# A nanobody against a mycobacterial methylmalonyl-CoA epimerase

A proline, its rigid ring set in a loop between an alanine and a threonine, marks this site on methylmalonyl-CoA epimerase from Mycobacteriaceae. The binder is a 125-residue nanobody.

Target sequence: MTMLTVTAPATVDLEDLEQQTVSALADRLRDDHGCELTDSQPRPSEWGNEYQLAPTGRIIVDSHQNTLTVRLRDLAVDAHDLFVAVSSELEQQYDELSTEIG

Starting nanobody: QVQLQESGGGLVQAGGSLRLSCAASGRTSNIYSMGWFRKAPGKEREFVAAILWDSGILYYADSVKGRFAFSRDNAKNTVYLQMNSLKPEDTAVYYCVAHVIVAVVPGGKILEPYWGQGTQVTVSS

Predicted complex (target, then binder):
């Protein structure tokens, strides 16, 4: 199971970072694989904010201090290349971001 | 609105086969995708298989690839899930779902899910 960890300086609004991260993931899932977000707002759970996709998939974002942890569940596609692309995009958009794919 | 009716569940021995059906009625012209999810006691609902309606692209969960086959009959607005080589861990209530386009906006679509009532599949050893 592949996970993206994004660590940001204190000057970065984590709510904004979450939205940018989810948008970057969602755009690629839609354009490359036909998977669409079903709702514009996440549904809170014990695992974090959950973003549902059709026909399948969940983007799960958990935040702690200055760190976002992003997991993908029930995808029909490999998460690693997706995370590489989104990580690169975020690092260009935000100064002093650190990302790790594990 | 869309109504979904599942059928074809039942009791089968391990190694056996079942075929599930899901018939869609109502406002079916805006269907984006149809699929199957399953729920077993003590587990979260999990994805099984789906089809994108316009492109015909199929998706399967890793746990069912090679054993389950999804198909579609456009004339009847019906999808099928052929389940072969059934295992006890396939025991669950199987739900049909349709995601329906309710609005088109710049850059995307807004989708709403419609769920069937579910059909029980029980696989005995």

Numbering runs sequentially along each chain and follows no antibody scheme. All structures and binding effects here are computed estimates that await experimental confirmation. Each variant is built on the incumbent, the best design so far, and compared with it.

## The proline loop and the nearby helix

The first variant puts lysine in place of both Ser33 in CDR1 and Tyr59 in CDR2. The serine grazes the target's Pro55, while the tyrosine rests on Pro55 and Ala76 and hydrogen-bonds to the backbone of His33. Predicted binding is far weaker. No reliable pose emerges, and either swap could be responsible.

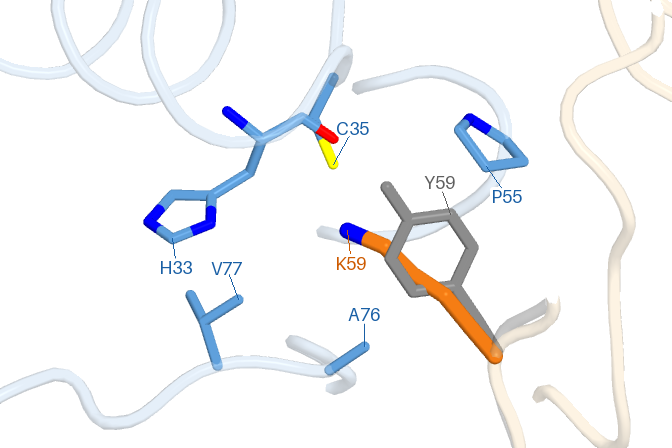
Lysine in place of Tyr59, laid onto the incumbent's pose near His33, Pro55 and Ala76, with the old side chain gray, the new one orange and target residues blue. Only one of the repeated predictions is pictured each time, with dashes for its possible hydrogen bonds; a bond that most other predictions lack is treated as absent in the text.

Next come arginine in place of Ile57 in CDR2, which has no steady target contact, and isoleucine in place of Leu111 in CDR3, which lies against the target's Glu36 and Thr38. Predicted affinity is higher, and both swaps carry forward. Arg57 hydrogen-bonds to the backbone of the target's Asp32 and leans on His33, while Ile111 keeps the leucine's partners. The binder's Tyr32 picks up Ala54, and its Gly107 loses a backbone hydrogen bond to Arg30. The longer reach at position 57 may help, but this pair cannot apportion the credit.

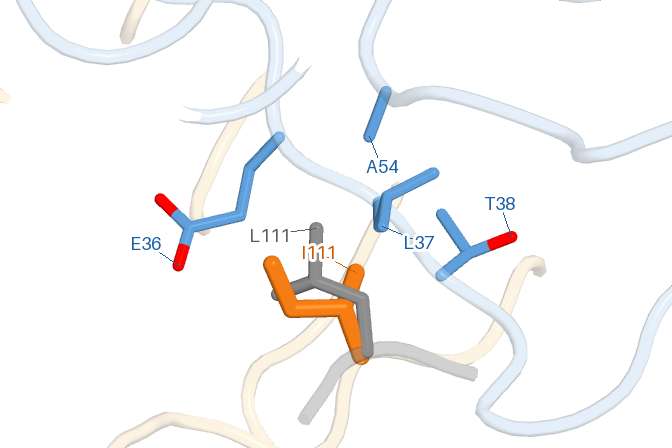
Isoleucine in place of Leu111, with the target's Glu36, Thr38 and Ala54.

Lysine in place of the binder's Ser33, which sits against Pro55, is now tried alone. The predicted loss is large. The model cannot place the nanobody with confidence, so this swap is disruptive even with Tyr59 intact. A long, charged chain may not fit here.

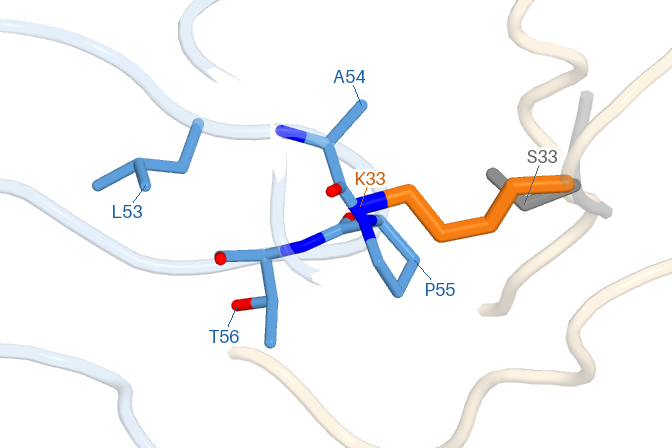
Lysine in place of Ser33, laid onto the incumbent's pose beside Ala54, Pro55 and Thr56.

Lysine in place of the binder's Arg57 changes the side chain that meets the target's Asp32 backbone and His33. Predicted affinity is about the same, and arginine stays. Lysine only brushes those residues, which suggests that the arginine's hydrogen bond is dispensable.

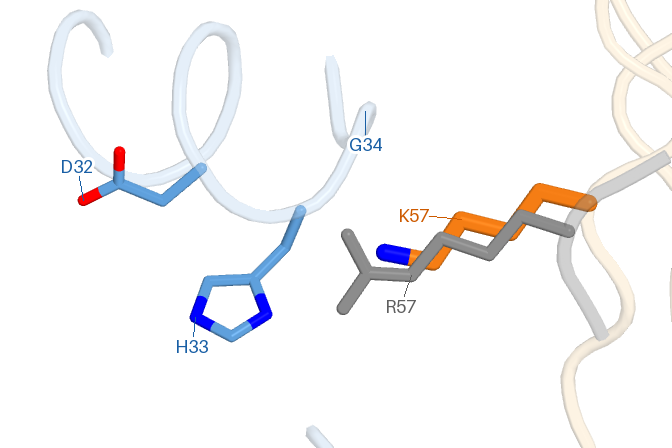
Lysine in place of Arg57, with the target's Asp32, His33 and Gly34.

Proline in place of the binder's Ser33 brings a ring to the contact with Pro55. This variant scores far below the incumbent. It has no dependable pose, perhaps because proline removes the hydroxyl and constrains the backbone of CDR1.

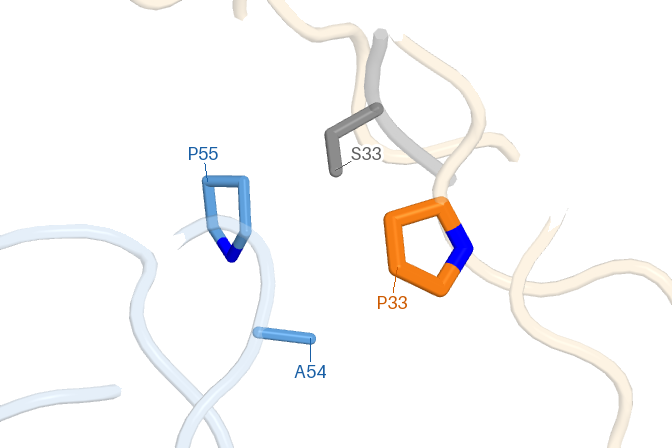
Proline in place of Ser33, near the target's Ala54 and Pro55.

With asparagine in place of Ser33, the binder residue touching Pro55 stays polar and neutral. Predicted binding is much weaker. The pose is again uncertain, so polarity alone does not seem to reproduce what serine does.

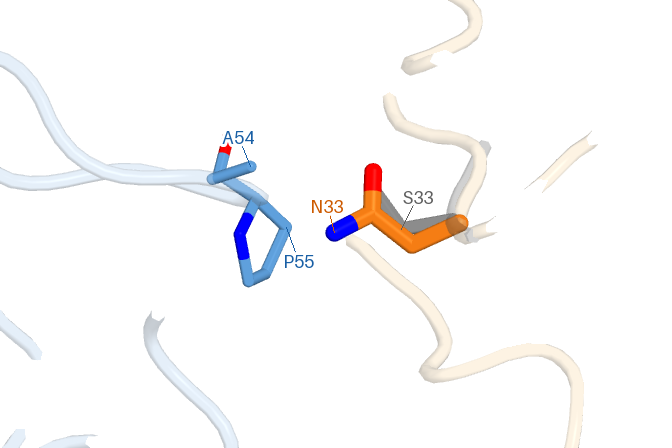
Asparagine in place of Ser33, laid onto the incumbent's pose by Ala54 and Pro55.

Glutamine in place of the binder's Ser33 offers the same amide on a longer arm at the Pro55 contact. The result is a large predicted loss. No convincing complex forms, and the added flexibility apparently does not help the amide find room.

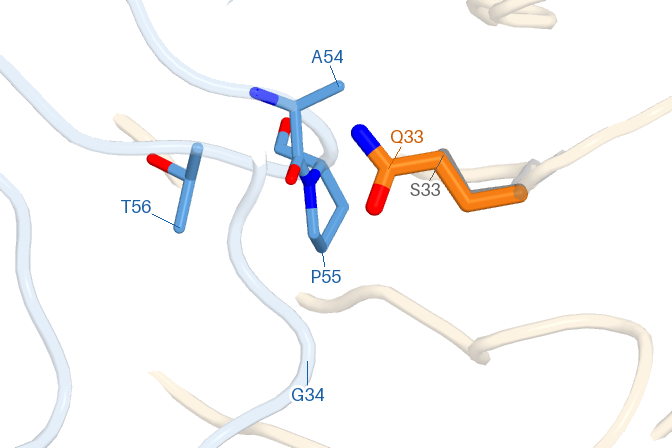
Glutamine in place of Ser33, laid onto the incumbent's pose among Gly34, Ala54, Pro55 and Thr56.

In CDR2, methionine in place of Leu52 alters a side chain that covers the target's Gly34 and Pro55. Predicted affinity is lower. Methionine keeps Pro55 but loses Gly34. Glycine has no side chain to offer, and branched leucine probably fits against its backbone better than a flexible, linear chain does.

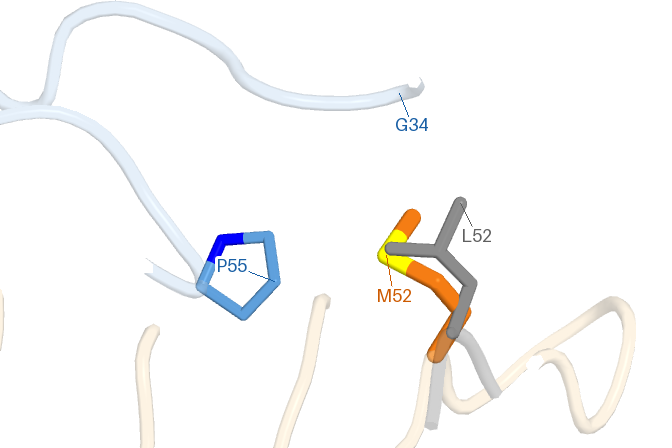
Methionine in place of Leu52, with the target's Gly34 and Pro55.

A double swap in CDR1 puts asparagine in place of Tyr32 and aspartate in place of Ser33. The tyrosine hydrogen-bonds to the target's Gly34 backbone and lies on Glu36 and Ala54, and the serine meets Pro55. The variant scores far below the incumbent. Its pose is unresolved, and the missing ring and the new charge are both plausible causes.

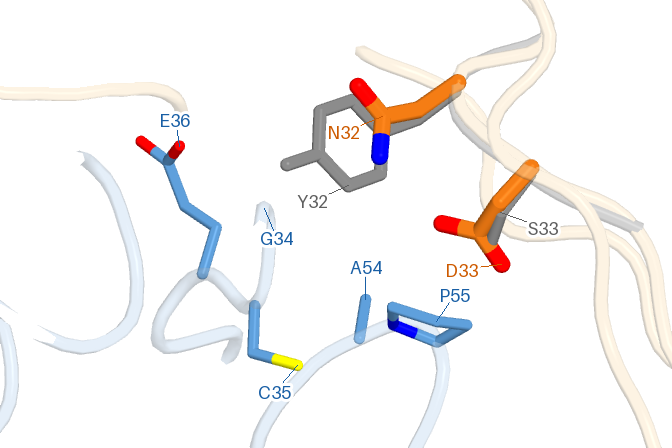
Asparagine and aspartate in place of Tyr32 and Ser33, laid onto the incumbent's pose near Gly34, Glu36, Ala54 and Pro55.

Another pair combines glycine in place of the binder's Ser33, next to Pro55, with arginine in place of its Tyr59, which bonds to the His33 backbone and contacts Cys35 and Pro55. Predicted binding drops sharply. With no trustworthy pose and both swaps made together, the cost of removing the tyrosine remains unknown.

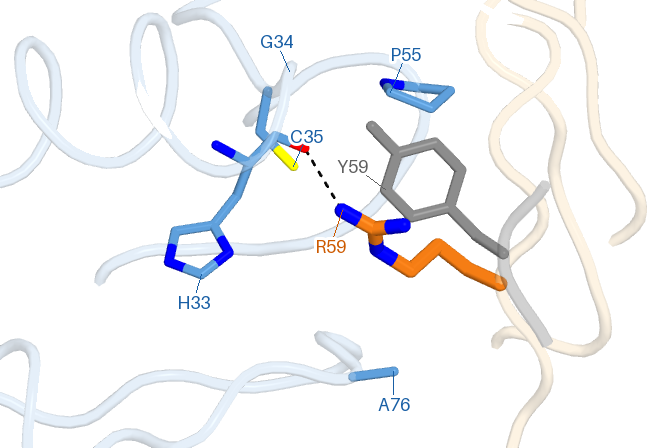
Arginine in place of Tyr59, with the target's His33, Cys35, Pro55 and Ala76.

## CDR3 and CDR1 along the Glu36 stretch

Glutamate in place of Pro113 changes a CDR3 residue that has no steady contact with the target. This gives a predicted gain, and the variant becomes the incumbent. Glu113 makes no steady contact either, but the binder's Ile111 now forms a backbone-to-backbone hydrogen bond with Thr38 and reaches Ala54, and its Lys109 meets Glu36. The effect is probably indirect, with the removal of proline letting CDR3 settle along the target.

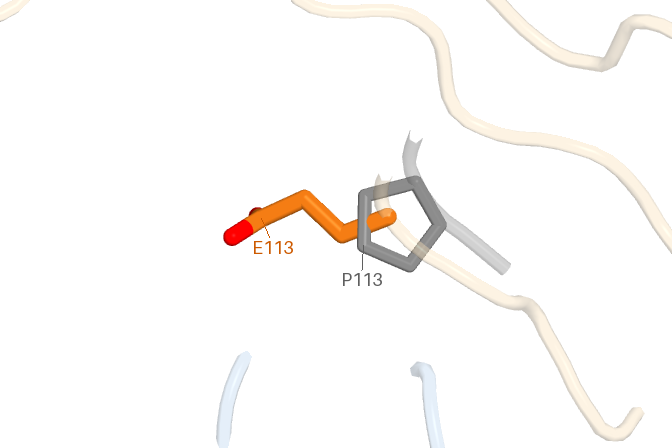
Glutamate in place of Pro113, with no target residue close enough to be drawn.

Phenylalanine in place of the binder's Tyr32 removes the hydroxyl from a residue that bonds to the Gly34 backbone and rests on Glu36 and Ala54. Predicted binding is stronger, and the swap carries forward. The ring keeps Glu36 and Ala54, although the hydrogen bond is gone and the binder's Lys109 and Ile111 lose packing against Glu36. These contacts do not explain the gain. Possibly the hydroxyl's bond does not repay the cost of shedding water.

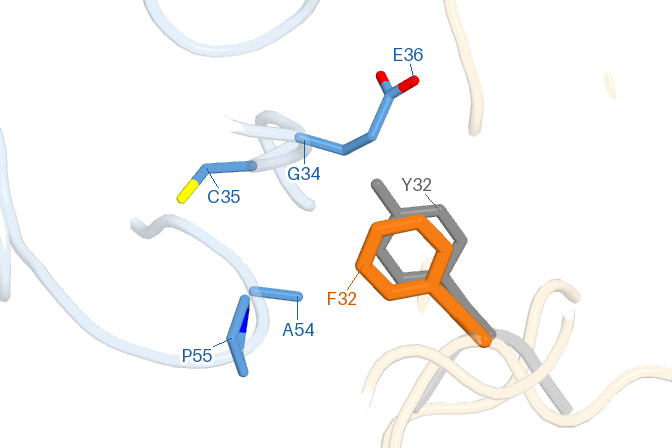
Phenylalanine in place of Tyr32, with the target's Gly34, Glu36 and Ala54.

Leucine in place of Ile111 restores the starting residue where the binder now pairs with the Thr38 backbone and presses on Thr38 and Ala54. Predicted affinity is far lower. Leucine keeps only the packing on Thr38, and the binder's Ile110 leaves Asp39. Regained contacts from its Gly107 to Arg30 and Lys109 to Glu36 do not compensate. Isoleucine branches next to the backbone, which likely favors the extended shape needed for the pairing.

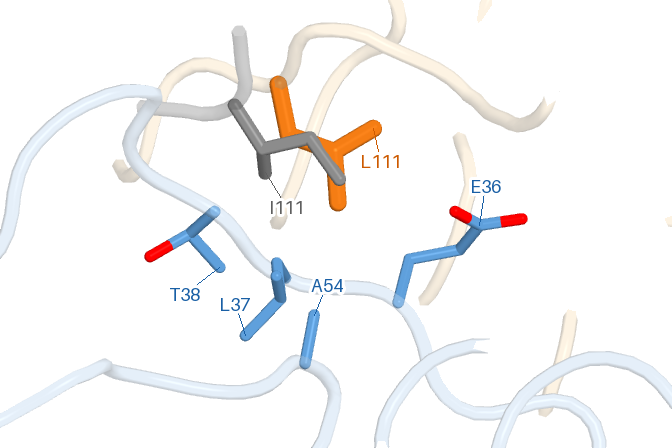
Leucine in place of Ile111, with the target's Glu36, Thr38 and Ala54.

Glycine in place of the binder's Ser33, which here only skims Pro55, is tested by itself. The variant scores far below the incumbent. Glycine has no steady target contact, and the interface shifts: the binder's Phe47 reaches Asp74, Arg57 bonds to His33 and Ile111 meets Glu36, while Ile110 loses Asp39. Crowding cannot account for this result, so serine may also help hold the binder's loops in shape.

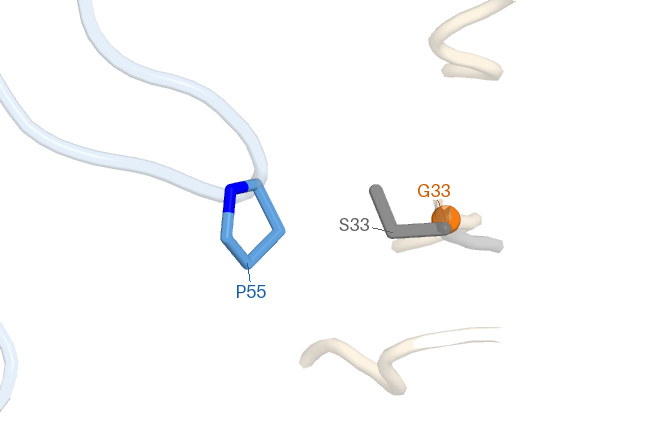
Glycine in place of Ser33, beside the target's Pro55.

Leucine in place of the binder's Phe32 exchanges the ring lying on Glu36 and Ala54 for an aliphatic chain. Predicted binding is weaker. Leucine retains only Glu36. In CDR3, Ile111 also loses Ala54 and Ile110 loses Asp39, though Lys109 gains packing on Glu36. The broad ring seems to span this patch better and may support CDR3.

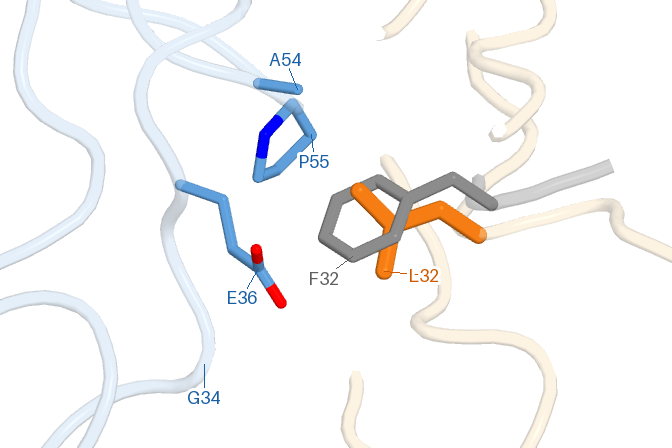
Leucine in place of Phe32, with the target's Glu36, Ala54 and Pro55.

## Around Pro55 and Thr38

Leucine in place of Ala50 enlarges a CDR2 residue that sits directly against the target's Pro55. A large predicted loss follows. The model finds no reliable docking, probably because there is room for little more than a methyl group.

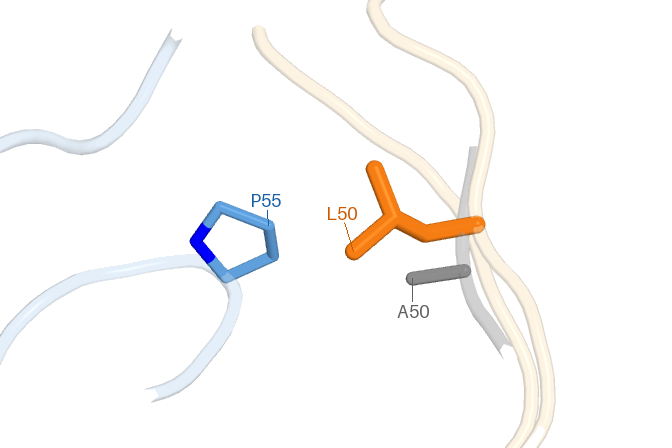
Leucine in place of Ala50, beside the target's Pro55.

Valine in place of the binder's Ile110 shortens the side chain that touches Asp39. The variant scores about level with the incumbent, which keeps its isoleucine. Valine gives up Asp39 and merely grazes Thr38, so that contact appears to add little.

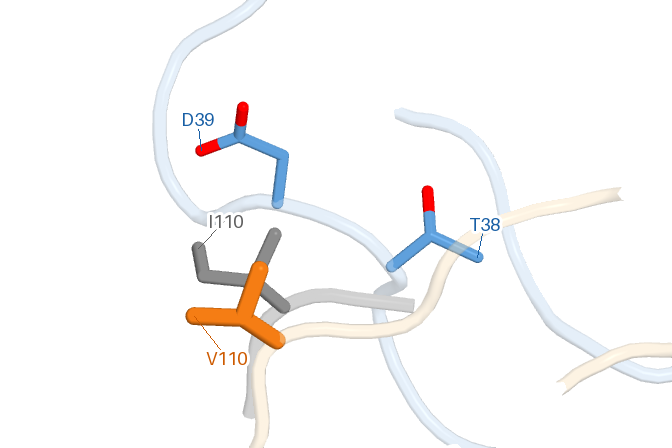
Valine in place of Ile110, with the target's Thr38 and Asp39.

Phenylalanine in place of the binder's Ser33 puts an aromatic ring where serine lightly touches Pro55. Predicted affinity is much lower. No credible pose results. Aromatic rings often stack well on proline, but this position seems to need serine's particular size and chemistry.

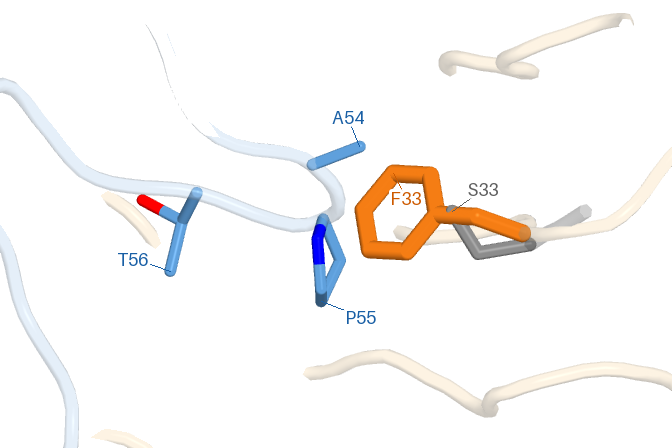
Phenylalanine in place of Ser33, laid onto the incumbent's pose by Ala54, Pro55 and Thr56.

Proline in place of the binder's Ile111 changes the residue that bonds to the Thr38 backbone and contacts Thr38 and Ala54. Predicted binding is far weaker. Proline packs against Glu36, Thr38 and Ala54, but it has no backbone NH, and the bond to Thr38 disappears. The binder's Lys109 trades its salt bridge with Glu36 for a backbone hydrogen bond, Ile110 loses Asp39, and Gly107 regains Arg30. As with leucine, the loss of backbone pairing is a likely cause.

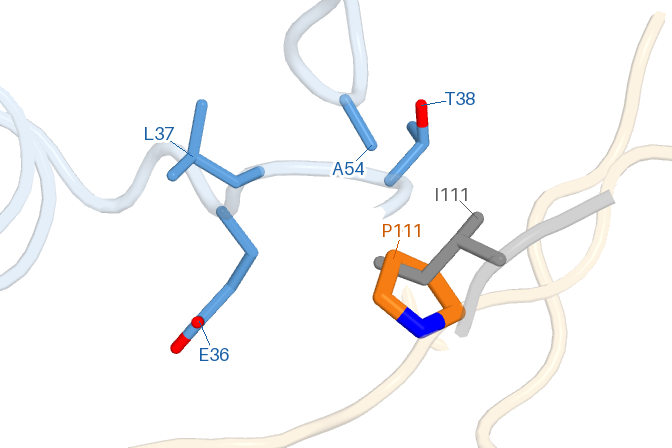
Proline in place of Ile111, with the target's Glu36, Thr38 and Ala54.

## What this target wants

The best design carries phenylalanine in place of Tyr32, arginine in place of Ile57, isoleucine in place of Leu111 and glutamate in place of Pro113. It scores far above the start, and its interface is modelled with confidence.

Final nanobody: QVQLQESGGGLVQAGGSLRLSCAASGRTSNIFSMGWFRKAPGKEREFVAAILWDSGRLYYADSVKGRFAFSRDNAKNTVYLQMNSLKPEDTAVYYCVAHVIVAVVPGGKIIEEYWGQGTQVTVSS

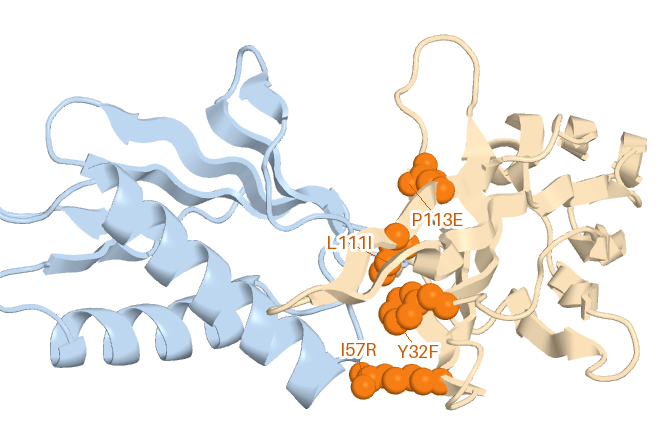
The whole final complex, with the target pale blue, the binder pale orange and side chains that differ from the start as orange spheres.

The predictions favor a close, largely nonpolar fit around the target's Ala54, Pro55 and Thr56. On the binder, this means a small Ala50, a branched Leu52 against Gly34, and a phenylalanine at position 32 spanning Glu36 and Ala54. Serine is preferred at position 33 over every replacement tried, larger or smaller. The binder's Phe37, Phe47, Tyr59 and His99 also line this patch, though none is tested alone.

Along the neighboring stretch, the predictions favor an isoleucine at binder position 111, paired with the Thr38 backbone, and glutamate over proline at 113. Lys109 adds a salt bridge to the target's Glu36. There is more latitude at position 57, where arginine or lysine serves, and at 110, where isoleucine or valine does.

The swaps to avoid, on these predictions, are those that replace Ser33, add bulk at 50, put methionine at 52, remove the ring at 32, or break the backbone pairing at 111.